# A minibinder and its interface with a nucleotidyltransferase domain

The target is a nucleotidyltransferase domain-containing protein from Actinomycetota.

Target sequence: MGSLPVTELRDLLTAHRAAVLDLLARRGAVNPRVFGSVARGDADTASDIDLLIELPGVRPGAELMAVLALAHELSELLGVKVDVVTNRLLRGGLSRAVQDDATPL

Starting binder sequence: SKEERELAQKIRDLEVAIEIIREFIAETKRKLDNEPESDGLRAELMKLYKFFQVYEAELEALYAEAMALA

The predicted pose of the binder on its target:
Amino acid sequence: MGSLPVTELRDLLTAHRAAVLDLLARRGAVNPRVFGSVARGDADTASDIDLLIELPGVRPGAELMAVLALAHELSELLGVKVDVVTNRLLRGGLSRAVQDDATPL
Amino acid sequence: SKEERELAQKIRDLEVAIEIIREFIAETKRKLDNEPESDGLRAELMKLYKFFQVYEAELEALYAEAMALA
């Protein structure tokens, strides 16, 4: 297999979609959406993948641990930095813009 | 009451989560002292402050709810 093109982080997500969804499901994450530069189509290989998820019924300590673990595990799977947020973590100025940018995984 | 027990549990869960976040912040700051140009550690620290801000605001709201039940 050749290396992935520099500008195609969205294609990376598509190529690993099943594995990404499986990791999310194992931690109870639902409704995954991509936002930020990848969602806008202006990402490069230095860009992070920004992922918005929901963790229904998950307590704050478990939410913290799930978000940190998913960020690590997805980064390992994809070979690029993945940042994971939830709607609760969007409080403080990001929520409307992120939800407007966000597209289903 | 059942309502009071559930509220107390939510408060304890947030208090534990905030304590964990404080420990992670302290450790990340120590690492950043050793690698002051690390964008990765700086980004991690900012994410931890975001967790702290959100959970602390929720805890304050729960304390207010608990006082209203008293």

All structures and outcomes here are computed predictions, and binding has not been measured.

## The helix faces near target P60 and L64

The first variant changes the binder from D to N at position 13, I to Y at position 20 and F to Y at position 24, and comes out far behind the starting design in the prediction. Originally, these helix 1 residues divide the work: D13 forms a salt bridge with target R59 and touches target P60, while I20 and F24 rest against target L64 and L68, respectively. The variant cannot be placed confidently on the target. Lost charge or added bulk could be responsible, but their effects are not separated.

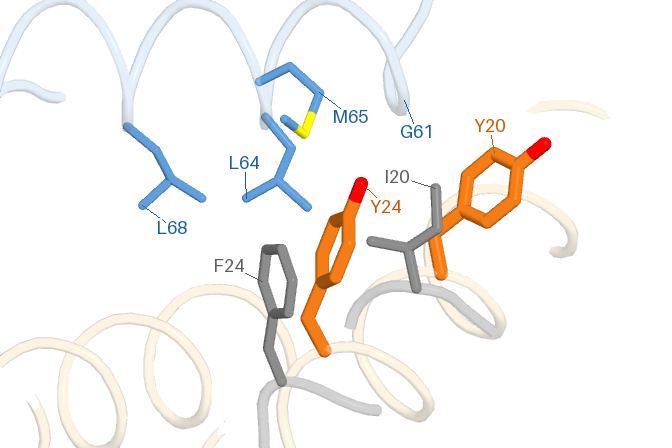
I to Y at position 20 and F to Y at position 24 near target G61, L64, M65 and L68, with old side chains gray, new ones orange and target residues blue. These views use one predicted model apiece and draw its polar contacts as dashes; a bond that most other predictions lack is treated as absent in the text.

The starting sequence remains the working design, the best so far and the basis for the next variant. Replacing F with L at position 51 is strongly disfavored by the calculation. On helix 2, binder F51 nestles against target L64, V67 and L89, whereas leucine leaves the docking uncertain. Leucine is also hydrophobic, so the patch probably needs the ring's size or flat shape.

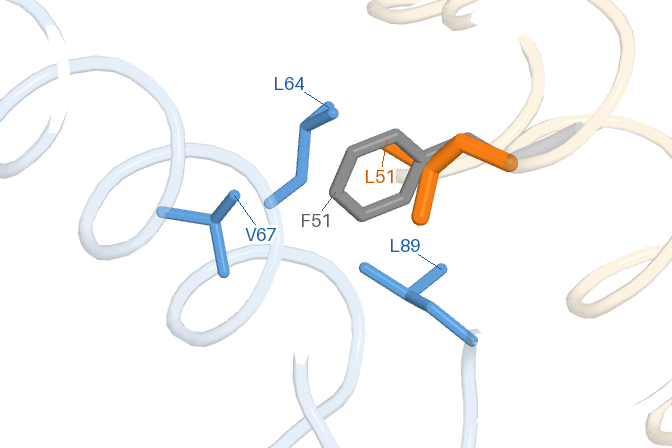
F to L at position 51, overlaid on the earlier pose, with target L64, V67 and L89.

A variant combining A to I at position 17, Y to W at position 55 and E to F at position 58 is predicted to bind much worse. Binder A17, on helix 1, touches target P60. On helix 2, binder Y55 lies against target P60, L64 and R88 and hydrogen bonds to the P60 backbone and target E63, while binder E58 pairs with R88. No reliable complex emerges after the replacements. Crowding, loss of the tyrosine hydroxyl and loss of the acid are all plausible causes.

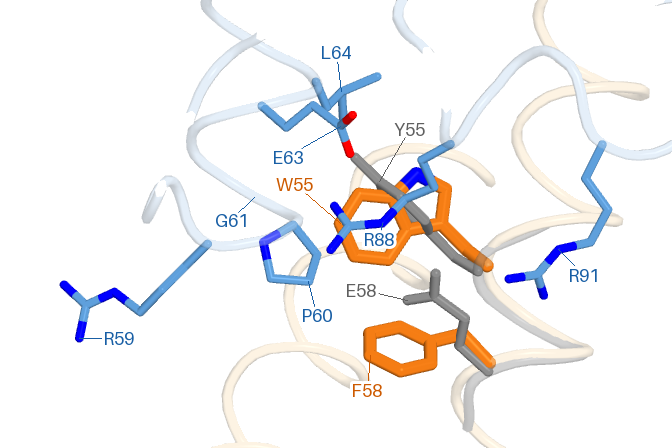
Y to W at position 55 and E to F at position 58, overlaid on the earlier pose, with target R59, P60, G61, E63, L64, R88 and R91.

## Helix 2 and the target stretch from D83 to R91

E to K at position 58 falls far behind in the prediction. Binder E58 forms a salt bridge with target R88, and with lysine the model finds no convincing placement. Putting a positive charge opposite arginine probably turns attraction into repulsion.

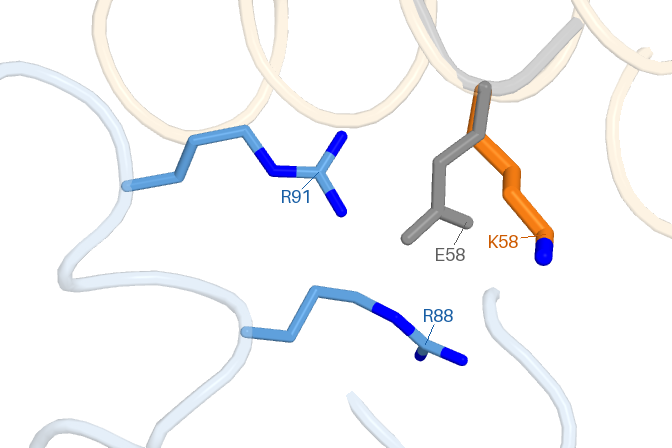
E to K at position 58, overlaid on the earlier pose, with target R88 and R91.

The calculation disfavors E to M at position 58. Neutral methionine cannot make the salt bridge to target R88, and the binder's placement is again uncertain. The setback is smaller than with lysine, which fits the idea that removing an attraction costs less than reversing it.

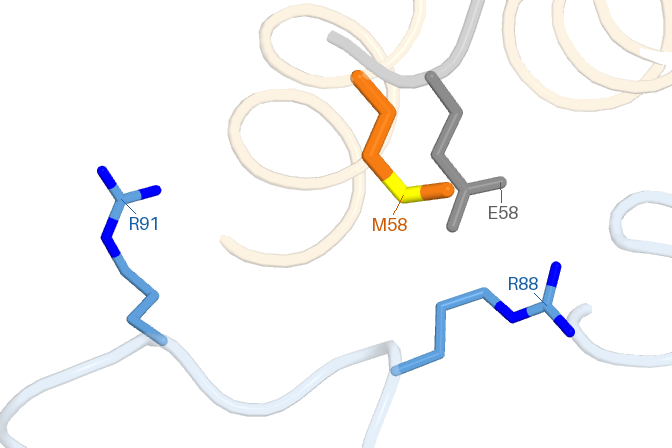
E to M at position 58, with target R88 and R91.

Together, F to R at position 24, F to L at position 51 and E to Q at position 58 are strongly disfavored by the calculation. The binder gives up the ring facing target L68, the ring facing target L64, V67 and L89, and the charge facing target R88, and it has no dependable docked structure. The leucine replacement is very costly alone, so this says little about the other two.

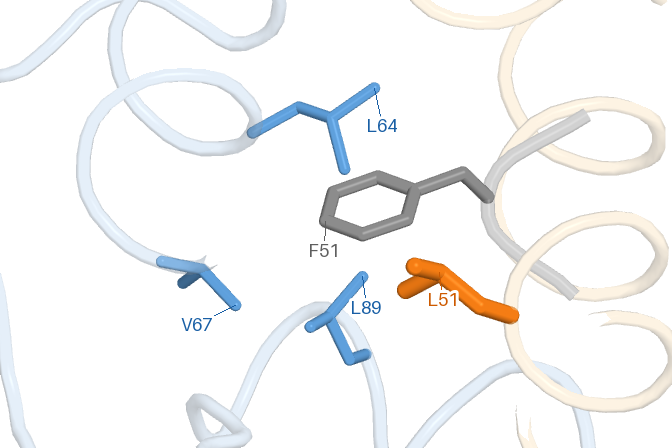
F to L at position 51, with target L64, V67 and L89.

With K to G at position 47, the design is predicted to bind worse. Binder K47 reaches from helix 2 to form a salt bridge with target D83 and a hydrogen bond with the backbone of target V84. Glycine has no side chain for either job and tends to loosen helices. Either effect might explain why the variant's position on the target is unresolved.

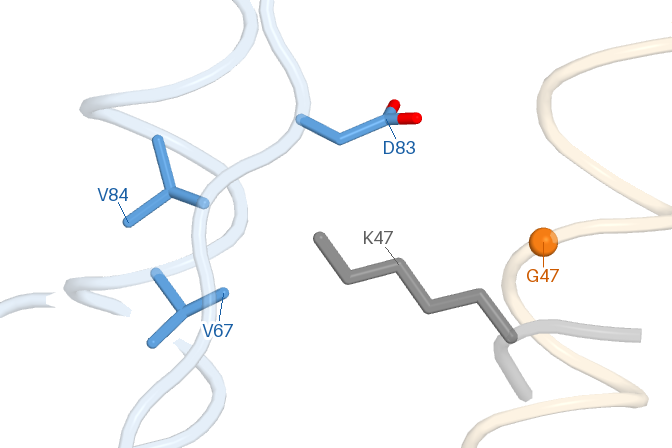
K to G at position 47, with target V67, D83 and V84.

V to M at position 54 comes out behind in the prediction. Binder V54, on helix 2, fits against target R88 and L89, but the methionine variant yields no trustworthy arrangement. A longer, more flexible side chain may suit this spot less well than compact valine.

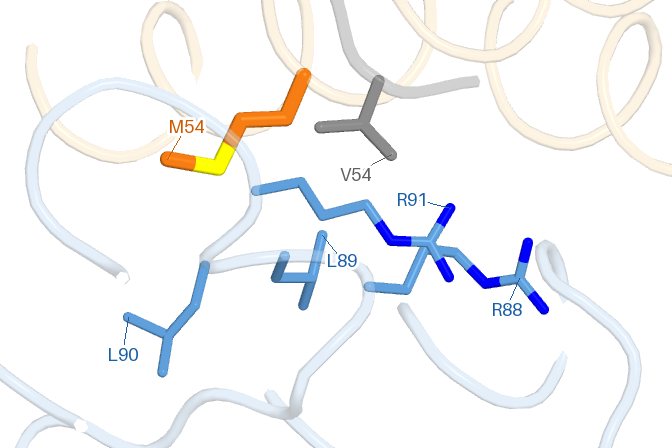
V to M at position 54, with target R88, L89, L90 and R91.

The variant with V to D at position 54 is predicted to bind much worse. Its docking is also uncertain. Although aspartate could in principle attract target R88, it would put a charge where valine covers target L89, and shielding that charge from water is probably costly.

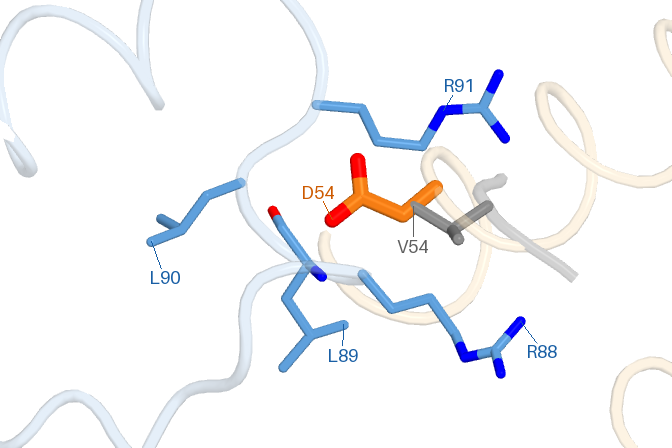
V to D at position 54, with target R88, L89, L90 and R91.

K to Q at position 50 is strongly favored by the calculation. Binder K50, on helix 2, has no lasting contact with the target, and glutamine only grazes target L89. Binder F51 also gains contact with target E63. These small changes hardly explain so large a gain. The variant becomes the working design, carrying Q50 forward.

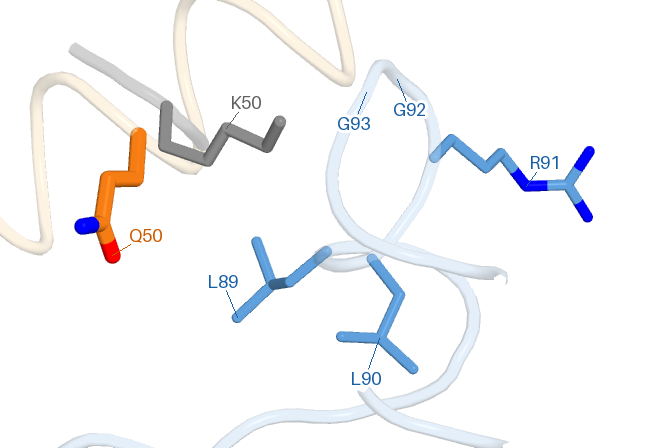
K to Q at position 50, with target L89, L90, R91, G92 and G93.

## Along the target stretch from R59 to L68

The next variant combines E to D at position 19, R to E at position 22 and F to V at position 24, and comes out behind in the prediction. Binder positions 19 and 22, on helix 1, make no stable target contact before or after. In the working design, F24 covers target M65 and L68, whereas valine holds neither, although binder L48 picks up target L64. The missing ring is a likely suspect, but this variant does not isolate it.

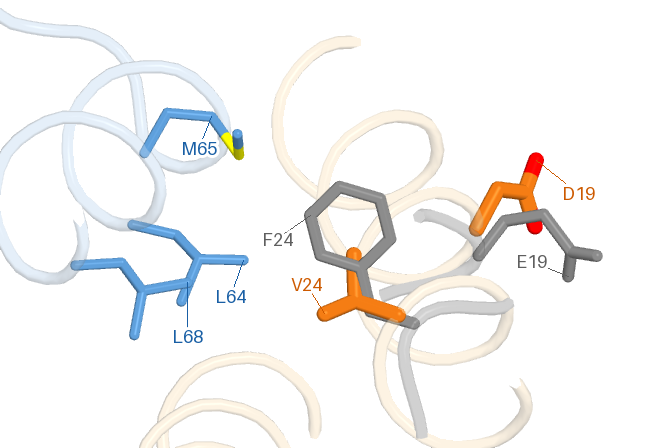
F to V at position 24 and E to D at position 19, with target L64, M65 and L68.

On its own, F to V at position 24 is disfavored by the calculation. Its contacts with target M65 and L68 disappear, and binder E58 loses a salt bridge that it makes to target R91 in the working design. This replacement is therefore enough to cause a setback, probably because valine is too short to reach the patch in this arrangement.

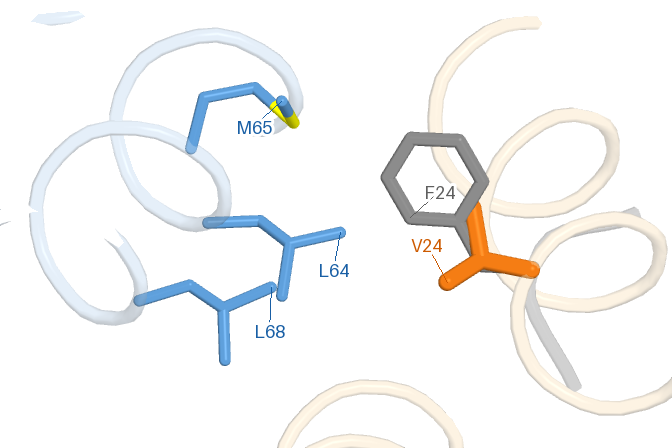
F to V at position 24, with target L64, M65 and L68.

F to L at position 51, now tried alongside binder Q50, lands far behind in the prediction. The ring contacts target E63, L64, V67 and L89, and without it the model cannot settle on a complex. A similar result in two backgrounds strengthens the inference that leucine cannot fill the ring's space.

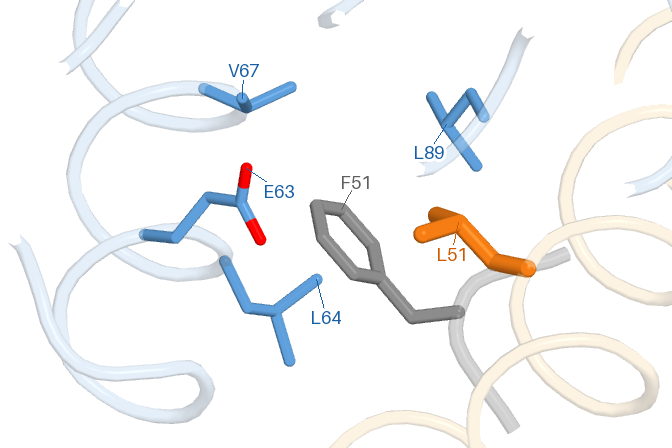
F to L at position 51, with target E63, L64, V67 and L89.

With D to V at position 13, the design is predicted to bind much worse. Binder D13 pairs with target R59 and leans on target P60, while the valine variant has no reliable placement. Valine could offer proline a nonpolar surface but cannot complement arginine's charge, which suggests that the salt bridge matters.

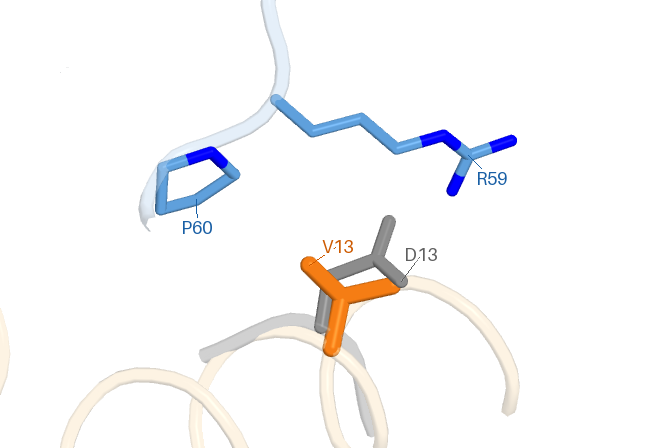
D to V at position 13, overlaid on the earlier pose, with target R59 and P60.

## The interface rim and nearby binder surface

A variant with E to D at position 19, F to V at position 24 and Q to R at position 50 comes out far ahead in the prediction. Binder position 19 still has no steady partner, and V24 now reaches target L68, though not M65. Where binder Q50 grazes target L89, R50 lies against target R91. Arginines can stack their flat ends, which may offset some of their repulsion.

Other contacts shift too. Binder I20 gains target G61, binder F51 trades target E63 and L64 for V85, binder K47 loses its hydrogen bond to target V84, and binder E44 approaches the similarly charged target D83. No single replacement can take the credit, since R50 is not tried alone and V24 behaves differently here than before. All three pass into the working design.

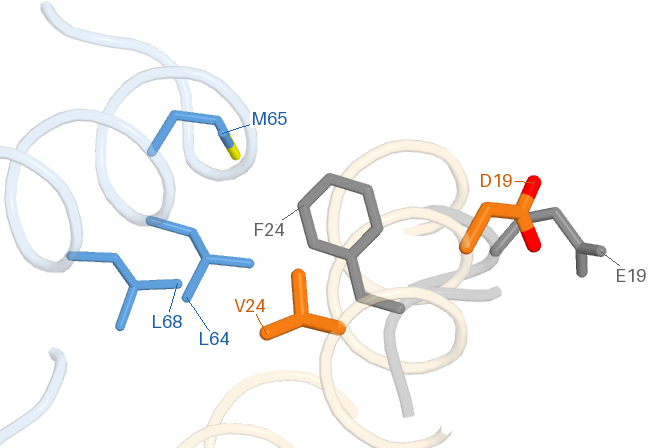
F to V at position 24 and E to D at position 19, with target L64, M65 and L68.

R to E at position 22 leaves the prediction about level. Neither side chain engages the target from this helix 1 site, which probably explains why a charge reversal is tolerated. The working design keeps R22.

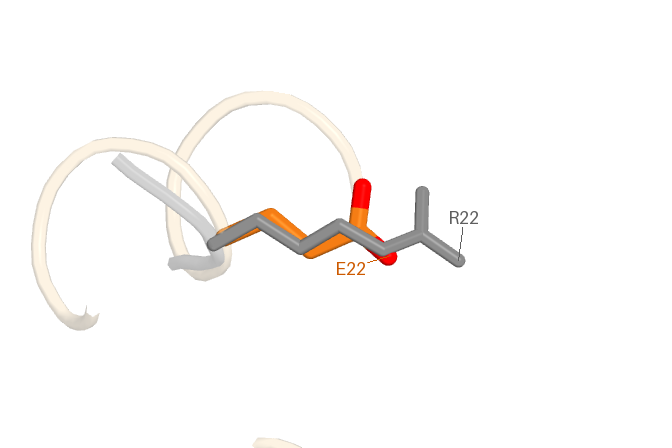
R to E at position 22, with no target residue near enough to draw.

The calculation is largely indifferent to F to K at position 52. This helix 2 position has no persistent target contact with either residue, although it neighbors binder F51; consecutive helix residues point in different directions. Binder E44 gains a salt bridge to target K81 without evident benefit, and the replacement is not kept.

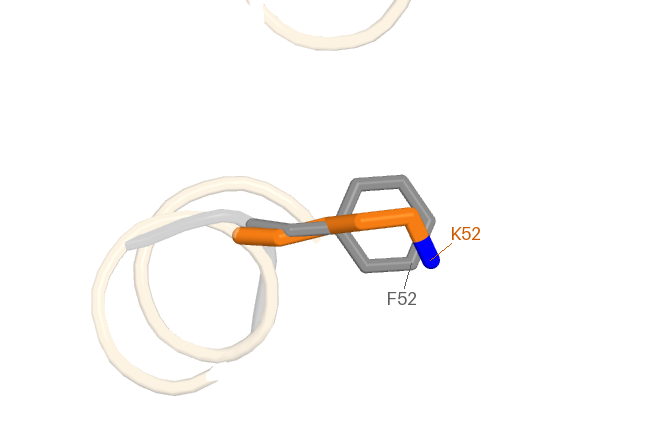
F to K at position 52, with no target residue near enough to draw.

E to M at position 44 is strongly disfavored by the calculation. Binder E44, on helix 2, sits near the negative charge of target D83, while methionine contacts target L68, a seemingly attractive exchange. However, binder I20 loses target L64, binder V24 loses target L68, and binder F51 swaps target V85 for L64. The new contact may come at the expense of packing elsewhere, and the working design retains E44.

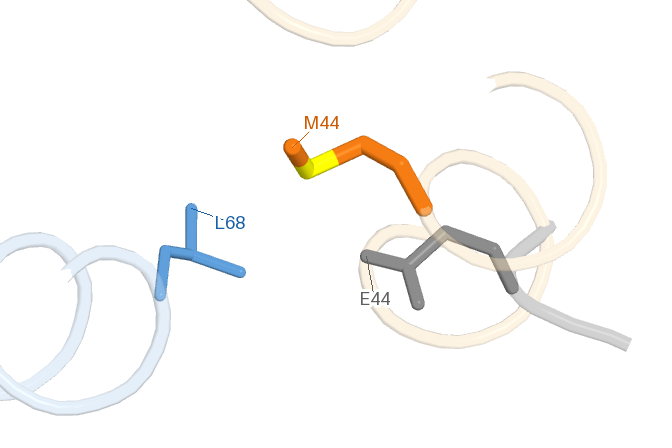
E to M at position 44, with target L68.

## The whole interface

The best design overall is predicted to bind far better than the start. Its net replacements are E to D at position 19, F to V at position 24 and K to R at position 50.

Final binder sequence: SKEERELAQKIRDLEVAIDIIREVIAETKRKLDNEPESDGLRAELMKLYRFFQVYEAELEALYAEAMALA

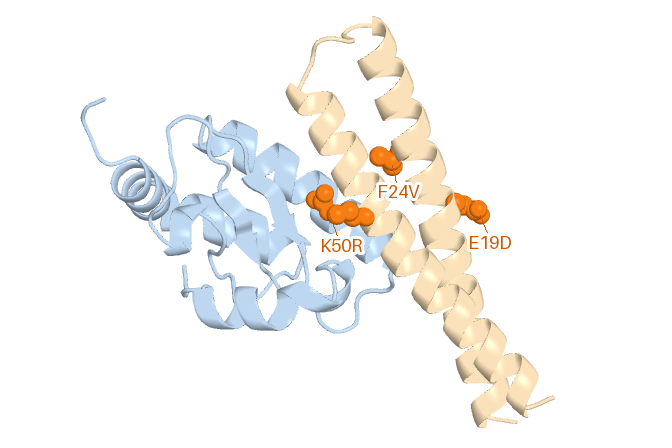
The final complex, with the target pale blue, the binder pale orange and side chains that differ from the start as orange spheres.

The predictions favor a hydrophobic center flanked by complementary charges. At the center, they prefer binder F51 over leucine against target V67, V85 and L89, and compact binder V54 over methionine or aspartate against target R88 and L89. Binder L14, A17, I20, I21 and L48 add nonpolar cover between target P60 and L68, and binder Y55 adds packing and hydrogen bonds, though none of these is tested alone. On the flanks, the calculation favors acids at binder positions 13 and 58, facing target R59 and R88, and lysine at position 47, facing target D83.

Other preferences depend on context. Binder position 50 fares better with glutamine than lysine, and the best design has arginine there, meeting target R91 alongside a hydrogen bond from binder Q53. Binder V24 is disfavored alone but belongs to that best combination. Binder positions 22 and 52 tolerate the charged replacements tried. The predictions argue against shrinking the ring at position 51, removing or reversing the flanking charges, and replacing binder E44 with methionine merely because its nearby like charge looks unfavorable.